# Fitting a helical minibinder to MobA

This site asks a binder to cover exposed hydrophobic side chains on loops and a helix while accommodating the charged groups scattered among them. The target is molybdopterin-guanine dinucleotide biosynthesis protein A (MobA), and the binder has 63 residues in three helices.

Target sequence: MTIRAIILSGGRSNRFGGVHKPAVELGGATVISRILGTVRTVDPLAEVWVAGPSEGLSEAETESVHSIREEPAFAGPLAGIAAACSALQTGEGTTVAGESGDVTLVLAGDMPLITADHLGELIAACRRGEAPATGTDDRGKTQFLCAAWPTALLLARVESIPDPVDGAVRLLFAGLEPTLVDVESSVVADFDTAADFERIHARFDEGVRSDQP

Starting binder: MSEEEKEELLEEFREDMRELLRELRENPENEAETRGEMLLGFQAVRQQFGREAAREFMRSLFQ

Structure prediction before any mutation:
Amino acid sequence: MTIRAIILSGGRSNRFGGVHKPAVELGGATVISRILGTVRTVDPLAEVWVAGPSEGLSEAETESVHSIREEPAFAGPLAGIAAACSALQTGEGTTVAGESGDVTLVLAGDMPLITADHLGELIAACRRGEAPATGTDDRGKTQFLCAAWPTALLLARVESIPDPVDGAVRLLFAGLEPTLVDVESSVVADFDTAADFERIHARFDEGVRSDQP
Amino acid sequence: MSEEEKEELLEEFREDMRELLRELRENPENEAETRGEMLLGFQAVRQQFGREAAREFMRSLFQ
């Protein structure tokens, strides 16, 4: 049973000079590098697809993933998922993607607080239900870009969408009842002041040792 | 980048952060997402302009 992950890195923000959020550093590692590490903690052999720019990954990390780009560039997260799914189906002489028990994680590249335990719970819920499993926060909001899919179902859902450009990711879930899994650590809590931001900054710096990249 | 260009860009980032602060007050149901974006915005200032500039940036917002 194969674990795959699609990390979406194709987003554009108009805030902060259009900064590429996956490449932002927290405690000496970029957001996208942390997400990749989290996936590899769940399964060191997971095949990883980065849909969009690889900015923020080291050269070694970039060589360890499959890089693809949505067409046209910046066509939205659904287009990124579709490009990755197409590549999964034509990937490198691999046997058919979507065998029983195969799971594909679909992850936004700008969620630095995703944990390996949460991804493990998503995978387990996905396999038990044979249906997508998604995170839900303590306010009941569904995390459409923090999900585990039966790989065959994801491929079929993407194929059913005639034009993914600028499409809403929720279209993949139409008519489905995903299993909801509580997100325990996705929230950056309790910073309302400059001192709070400095406190959080100091915690990330303490977490980085000189032997880390 | 000239000092004038740097200060213009920092003022644009302050406006972006002020918008997020307003969203935090007005849409508390979205607090986790808003705080996450604020954290990434703060770190973007640190990365682009350095730690000292980022500290001054944050102080100017909360004075």
């Amino acid at each position: 049973m194969t674990i795959r992950a699609i990390i979406l890195s194709g987003g554009r923000s108009n805030r902060f000079g259009g900064v590429h959020k996956p490449a932002v550093e927290l405690g000496g590692a970029t957001v996208i590098s942390r997400i990749l590490g989290t996936v590899r903690t769940v399964d060191p052999l997971a095949e990883v697809w980065v849909a969009g720019p690889s900015e923020g990954l080291s050269e070694a990390e970039t060589e360890s993933v499959h890089s693809i780009r949505e067409e046209p560039a910046f066509a939205g997260p659904l287009a990124g998922i579709a490009a990755a799914c197409s590549a999964l189906q034509t990937g490198e002489g691999t046997t058919v993607a979507g065998e029983s028990g195969d799971v594909t994680l679909v992850l936004a590249g700008d969620m630095p607080l995703i944990t390996a335990d949460h991804l493990g719970e998503l995978i387990a819920a996905c396999r038990r239900g044979e249906a997508p499993a998604t995170g839900t926060d303590d306010r009941g909001k569904t995390q459409f870009l923090c999900a585990a899919w039966p790989t065959a179902l994801l491929l079929a859902r993407v194929e059913s969408i005639p034009d993914p450009v600028d499409g809403a990711v929720r279209l993949l879930f139409a008519g489905l009842e995903p299993t909801l899994v509580d997100v325990e650590s996705s929230v950056v809590a309790d910073f309302d002041t400059a001192a709070d931001f400095e406190r959080i900054h100091a915690r990330f710096d303490e977490g980085v040792r000189s032997d880390q990249p | 980048m000239s000092e004038e260009e740097k200060e213009e860009l920092l003022e644009e980032f302050r406006e972006d952060m002020r918008e997020l602060l307003r969203e935090l007050r007005e849409n508390p149901e979205n607090e986790a997402e808003t705080r996450g974006e604020m954290l990434l915005g703060f770190q973007a200032v640190r990365q682009q302009f350095g730690r000292e500039a980022a500290r001054e940036f944050m102080r100017s917002l909360f004075q």

All structures and outcomes here are computed, and none is confirmed by experiment. Each variant is built on and compared with the incumbent, the best design so far. Edits always refer to binder residues.

## 1. Leu39Asp/Arg59Lys

Leu39, in helix 2, rests against target Ile200, while Arg59, in helix 3, only grazes target Ala194 and Glu198. The variant ranks worse and cannot be placed reliably. A carboxylate on a greasy surface is the likelier culprit, though neither edit is isolated.

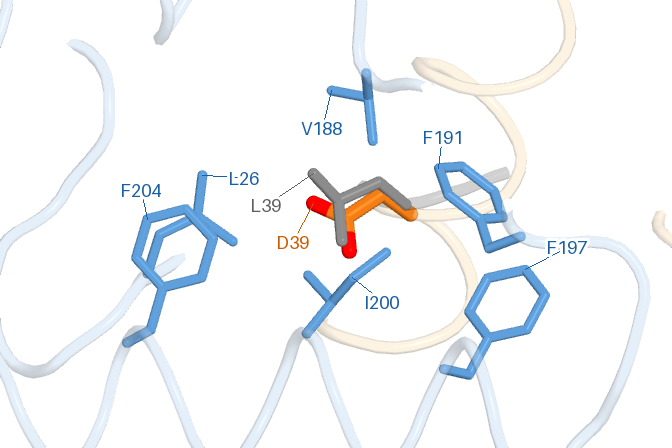
Leu39Asp, laid onto the earlier pose near target Phe191 and Ile200, with the old side chain gray, the new one orange and target residues blue. These views use one predicted model apiece and draw its polar contacts as dashes; some don't hold up in repeat predictions, and the text doesn't count them.

## 2. Ala44Val

Ala44, in helix 2, has no consistent partner on the target. The edit is predicted to strengthen binding greatly, and this variant becomes the incumbent. Valine reaches target Val19, and in this background the added hydrophobic contact seems to outweigh a lost hydrogen bond from binder Arg46 to target His201.

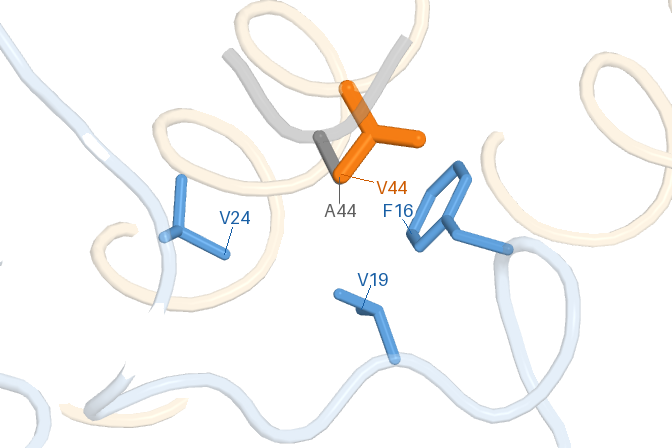
Ala44Val with target Phe16, Val19 and Val24.

## 3. Gln43Val/Met58Phe

Gln43, in helix 2, lies against target Val24 and Leu26 and hydrogen-bonds to target His201 and the Glu25 backbone. Met58, in helix 3, covers target Ala194 and Phe197. The calculation disfavors the pair. Phe58 adds target Thr193, but Val43 retains only target Val24, so the loss of glutamine's reach and amide is a plausible cause.

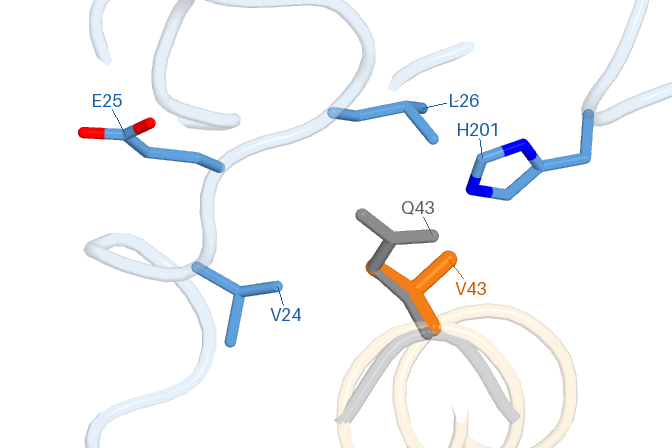
Gln43Val with target Val24, Glu25, Leu26 and His201.

## 4. Gly41Met/Gln43Tyr

In helix 2, Gly41 just brushes target Phe16, and Gln43 bridges target Glu25 and His201. This variant is far inferior by the score, with no trustworthy pose. Both replacements are larger, so crowding is possible, but there are no contacts to check that against.

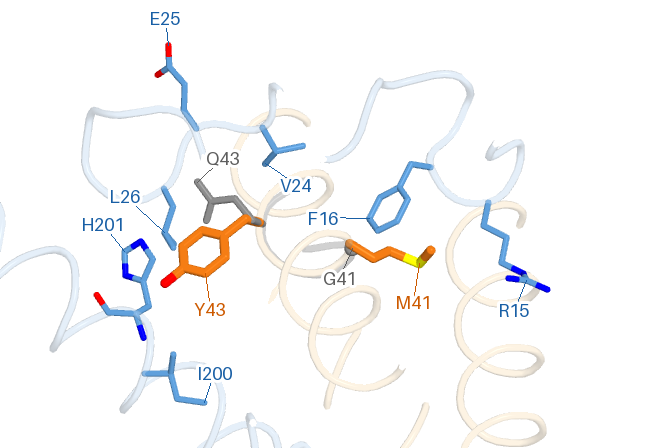
Gln43Tyr and Gly41Met with target Phe16, Glu25 and His201.

## 5. Leu40Phe

Leu40, in helix 2, sits among target Lys21, Val24, Leu26, Val31 and Asp110. Phenylalanine ranks worse. It keeps these partners except Leu26, while binder Glu37 and Leu39 lose their packing against target Lys21 and Ile200, respectively. The ring is probably too bulky to let its neighbors settle.

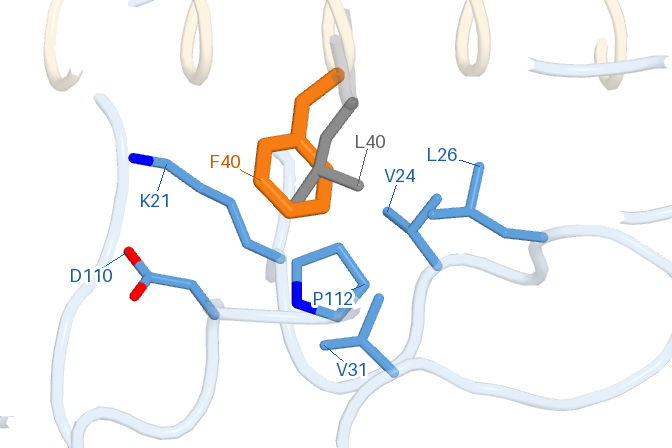
Leu40Phe with target Lys21, Val24, Val31 and Asp110.

## 6. Asp16Asn/Leu39Ile

Asp16, in helix 1, contacts target Arg15 and hydrogen-bonds to the target Phe16 backbone. Leu39 lies on target Ile200 and His201. Predicted binding weakens sharply. Ile39 adds target Phe191, but Asn16 leaves target Phe16 and bonds to the Arg15 backbone instead. Salt bridges from binder Glu19 to target Arg15 and binder Glu37 to target Lys21 also vanish, suggesting a wider polar disturbance.

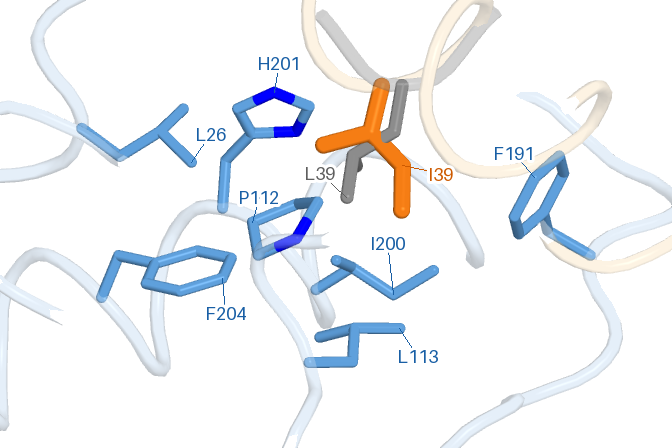
Leu39Ile with target Phe191, Ile200 and His201.

## 7. Glu19Ser/Gln43Arg

Glu19, in helix 1, forms a salt bridge with target Arg15, and Gln43 bonds to target Glu25 and His201. The variant ranks far worse, and its placement is uncertain. Arginine may fit the glutamine's niche poorly, but the edits cannot be separated.

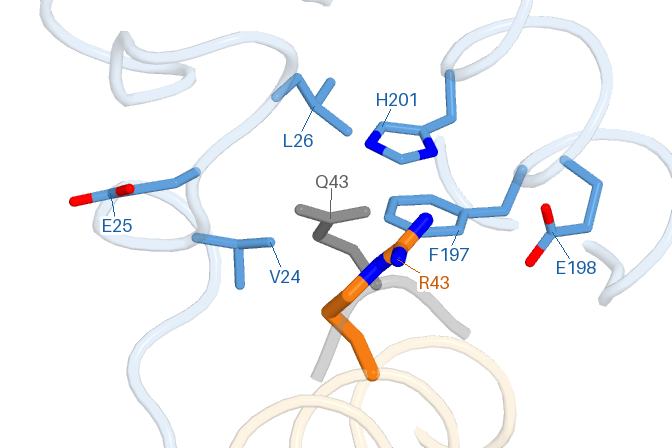
Gln43Arg with target Glu25, Leu26 and His201.

## 8. Ala32Phe/Leu40Ile

Ala32, early in helix 2, touches only target Gln143, while Leu40 occupies the hollow by target Val24 and Val31. The calculation favors this pair, and both edits are carried forward. Phe32 extends to target Met111, Gly135, Thr136, Cys146, Val183 and Val188, and the binder backbone at positions 28, 31 and 32 now hydrogen-bonds to target Gln143. Ile40 gives up target Leu26, and binder Val44 leaves target Val19. Filling the largely nonpolar pocket at 32 is the likely gain, although it is not tested alone.

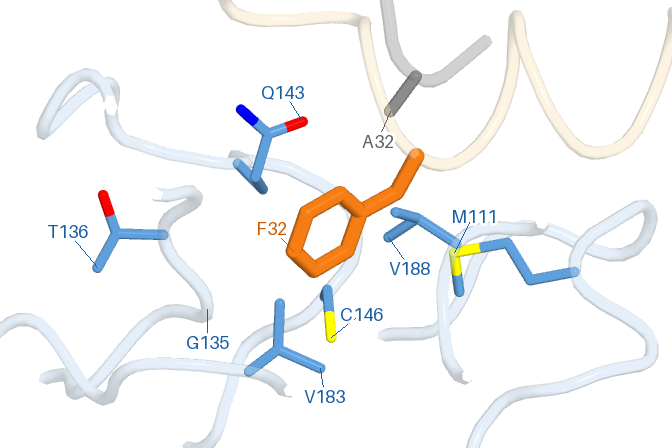
Ala32Phe with target Met111, Gln143, Cys146, Val183 and Val188.

## 9. Glu29Tyr/Glu37Asp

Glu29, in the loop before helix 2, touches target Phe144. Glu37, in that helix, pairs with target Arg15 and Lys21 but lies near the like-charged target Asp110. The result is superior by the score and becomes the incumbent. Tyr29 contacts target Lys141 as well as Phe144, a setting that should suit an aromatic ring. Asp37 keeps Lys21, loses Arg15 and remains near Asp110, so relief of repulsion is an unlikely explanation.

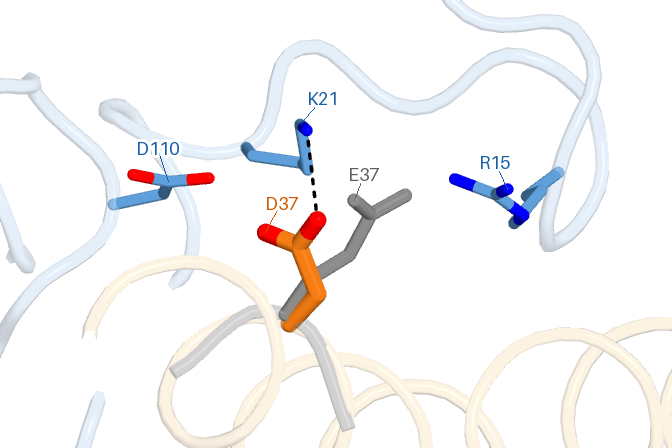
Glu37Asp with target Arg15, Lys21 and Asp110.

## 10. Arg35Met/Gln43Leu

Arg35, in helix 2, lies across target Val188 and Phe191, and Gln43 still bonds to the target Glu25 backbone. Together the edits are predicted to weaken binding substantially. Both new residues preserve the packing, but Leu43 cannot make that bond, and binder Leu24 and Pro28 lose backbone bonds to target Arg139 and Gln143. Hydrophobic contact alone appears insufficient here.

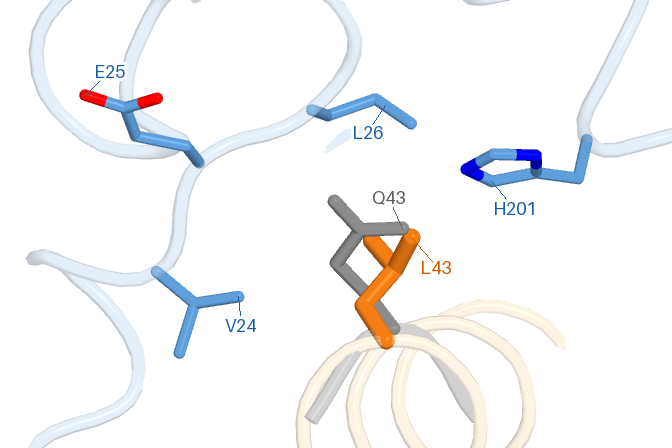
Gln43Leu with target Val24, Glu25, Leu26 and His201.

## 11. Asp16Tyr/Asp37His

Asp16 bonds to the target Phe16 backbone, and Asp37 pairs with target Lys21. The calculation strongly disfavors replacing them. His37 gains a hydrogen bond to target Asp110 but forfeits the salt bridge. Tyr16 loses the backbone bond, and binder Leu20 comes away from target Arg15 and Phe16. Either lost carboxylate could be responsible.

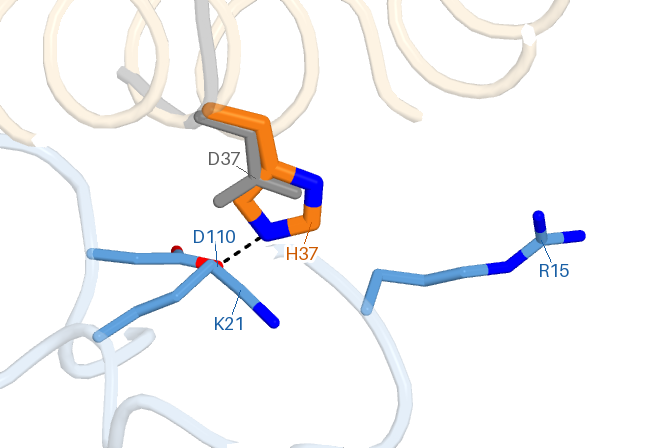
Asp37His with target Arg15, Lys21 and Asp110.

## 12. Met58Ile

Met58 covers target Ala194 and Phe197 from helix 3. Isoleucine ranks about the same and is not kept. It adds target Thr193, while binder Phe62 lifts off target Thr193, Ala194 and Phe197, so the gain and loss may cancel.

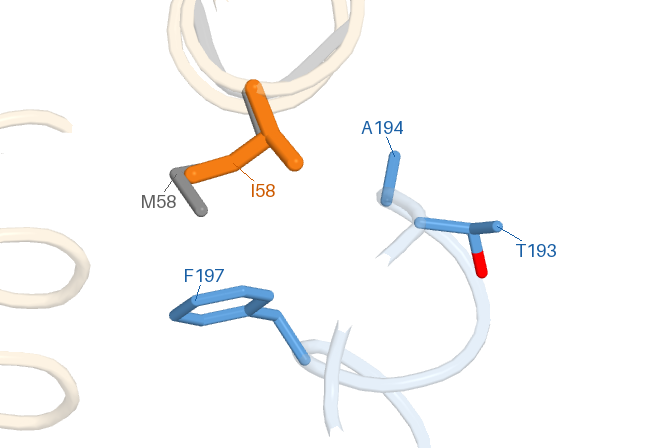
Met58Ile with target Thr193, Ala194 and Phe197.

## 13. Phe42Ile/Val44Ala

In helix 2, Phe42 meets target Phe197, Glu198 and His201, and Val44 now touches target Phe16 and Val19. Predicted binding is essentially unchanged, so the incumbent stays. Ile42 contacts target Phe191 and Phe197, while Ala44 scarcely reaches target Phe16. New salt bridges, from binder Arg35 to target Asp190 and binder Arg46 to target Glu198, may compensate. Valine's earlier advantage seems to depend on context.

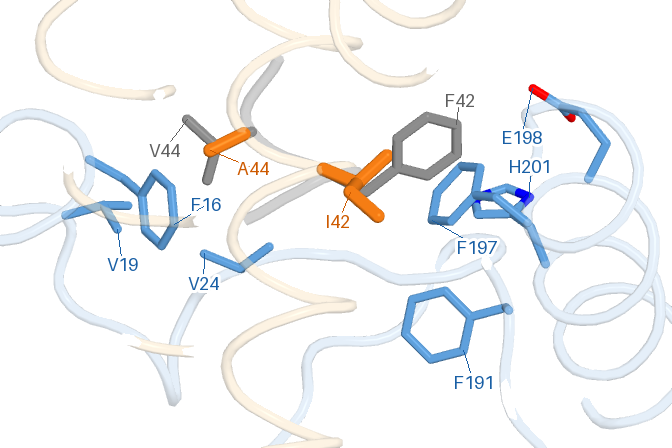
Phe42Ile and Val44Ala with target Phe16, Val19, Phe191 and Phe197.

## 14. Phe13Leu/Arg59Leu

Phe13, in helix 1, lies over target Phe16 and Gly17, while Arg59 is at the fringe of target Ala194. This variant ranks much worse. Leu13 retains only Phe16, and Leu59 settles on Ala194. Losing the ring's flat coverage may matter, but such modest changes do not explain so large a drop.

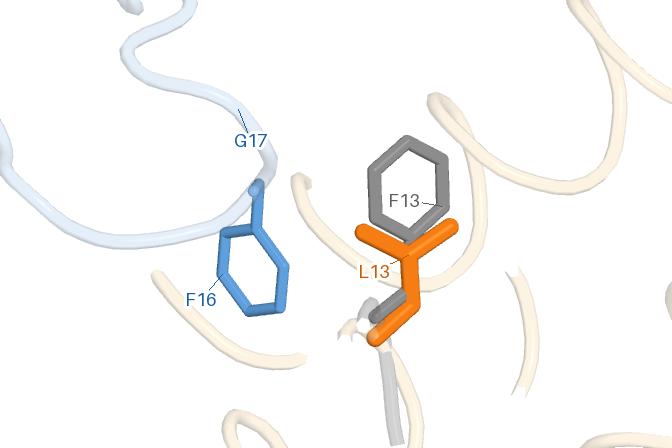
Phe13Leu with target Phe16 and Gly17.

## 15. Glu19Asp/Arg25Glu

In helix 1, Glu19 pairs with target Arg15, and Arg25 skims target Arg139. The calculation has no real preference, and the incumbent stands. Asp19 falls short of the salt bridge, and Glu25 remains marginal to target Arg139, suggesting that neither position contributes much.

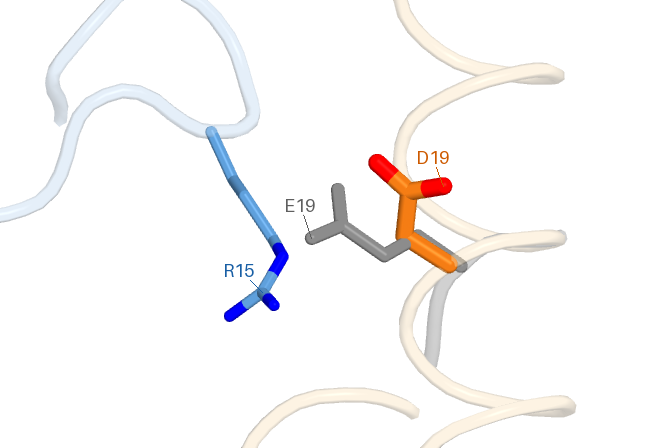
Glu19Asp with target Arg15.

## 16. Tyr29Leu

Tyr29 rests on target Lys141 and Phe144 from its loop. Leucine is far inferior by the score. It keeps only Lys141, while binder Glu33, Asp37 and Arg46 lose packing against target Leu145, Asp110 and His201, respectively. The tyrosine probably helps seat helix 2, which supports a role for it in the gain of variant 9.

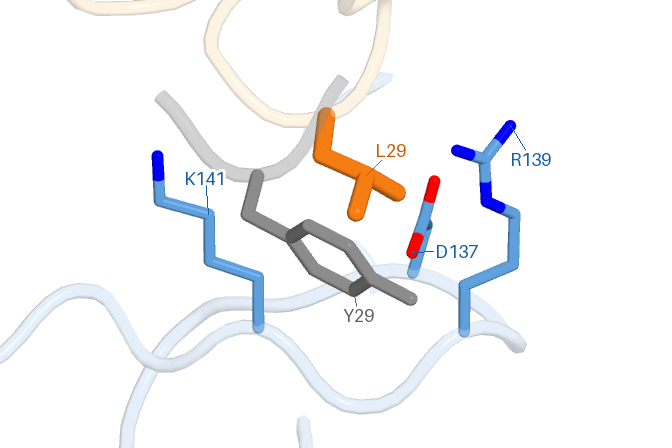
Tyr29Leu, with the old binder laid onto the new pose, near target Asp137, Arg139 and Lys141.

## What the target wants

The best design is variant 9, carrying Glu29Tyr/Ala32Phe/Glu37Asp/Leu40Ile/Ala44Val. It ranks far better than the start, and its interface is predicted with confidence.

Final binder: MSEEEKEELLEEFREDMRELLRELRENPYNEFETRGDMLIGFQVVRQQFGREAAREFMRSLFQ

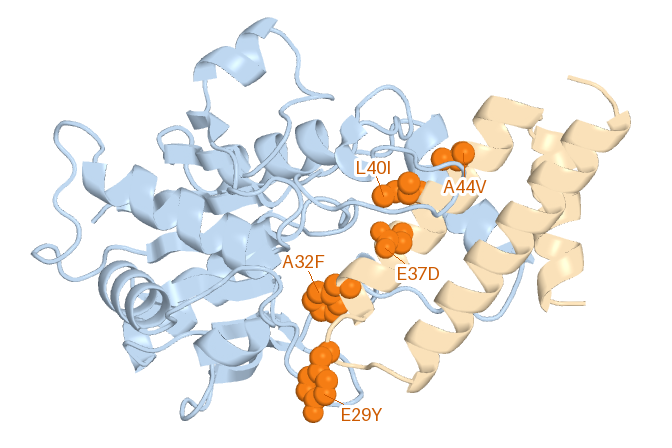
The final complex, with the target pale blue, the binder pale orange and side chains that differ from the start as orange spheres.

Helix 2 and the loop before it carry most of the interface. The predictions favor tyrosine at binder position 29, against target Lys141 and Phe144, and phenylalanine at 32, in the pocket by target Met111 and Val188. They favor an aliphatic side chain at 40 and, depending on context, valine at 44.

Evidence from paired edits is less direct, but supports keeping Gln43 for the target Glu25 backbone, a carboxylate at 37 for target Lys21, and leucine at 39 for target Ile200. Binder Phe13 and Asp16 likewise appear suited to the loop bearing target Phe16. Positions 19, 25, 42 and 58 seem more tolerant.

The predictions argue against a ring at 40, leucine at 29 and, more tentatively, a charge at 39 or trading the polar bonds at 16, 37 and 43 for bulk or hydrophobicity.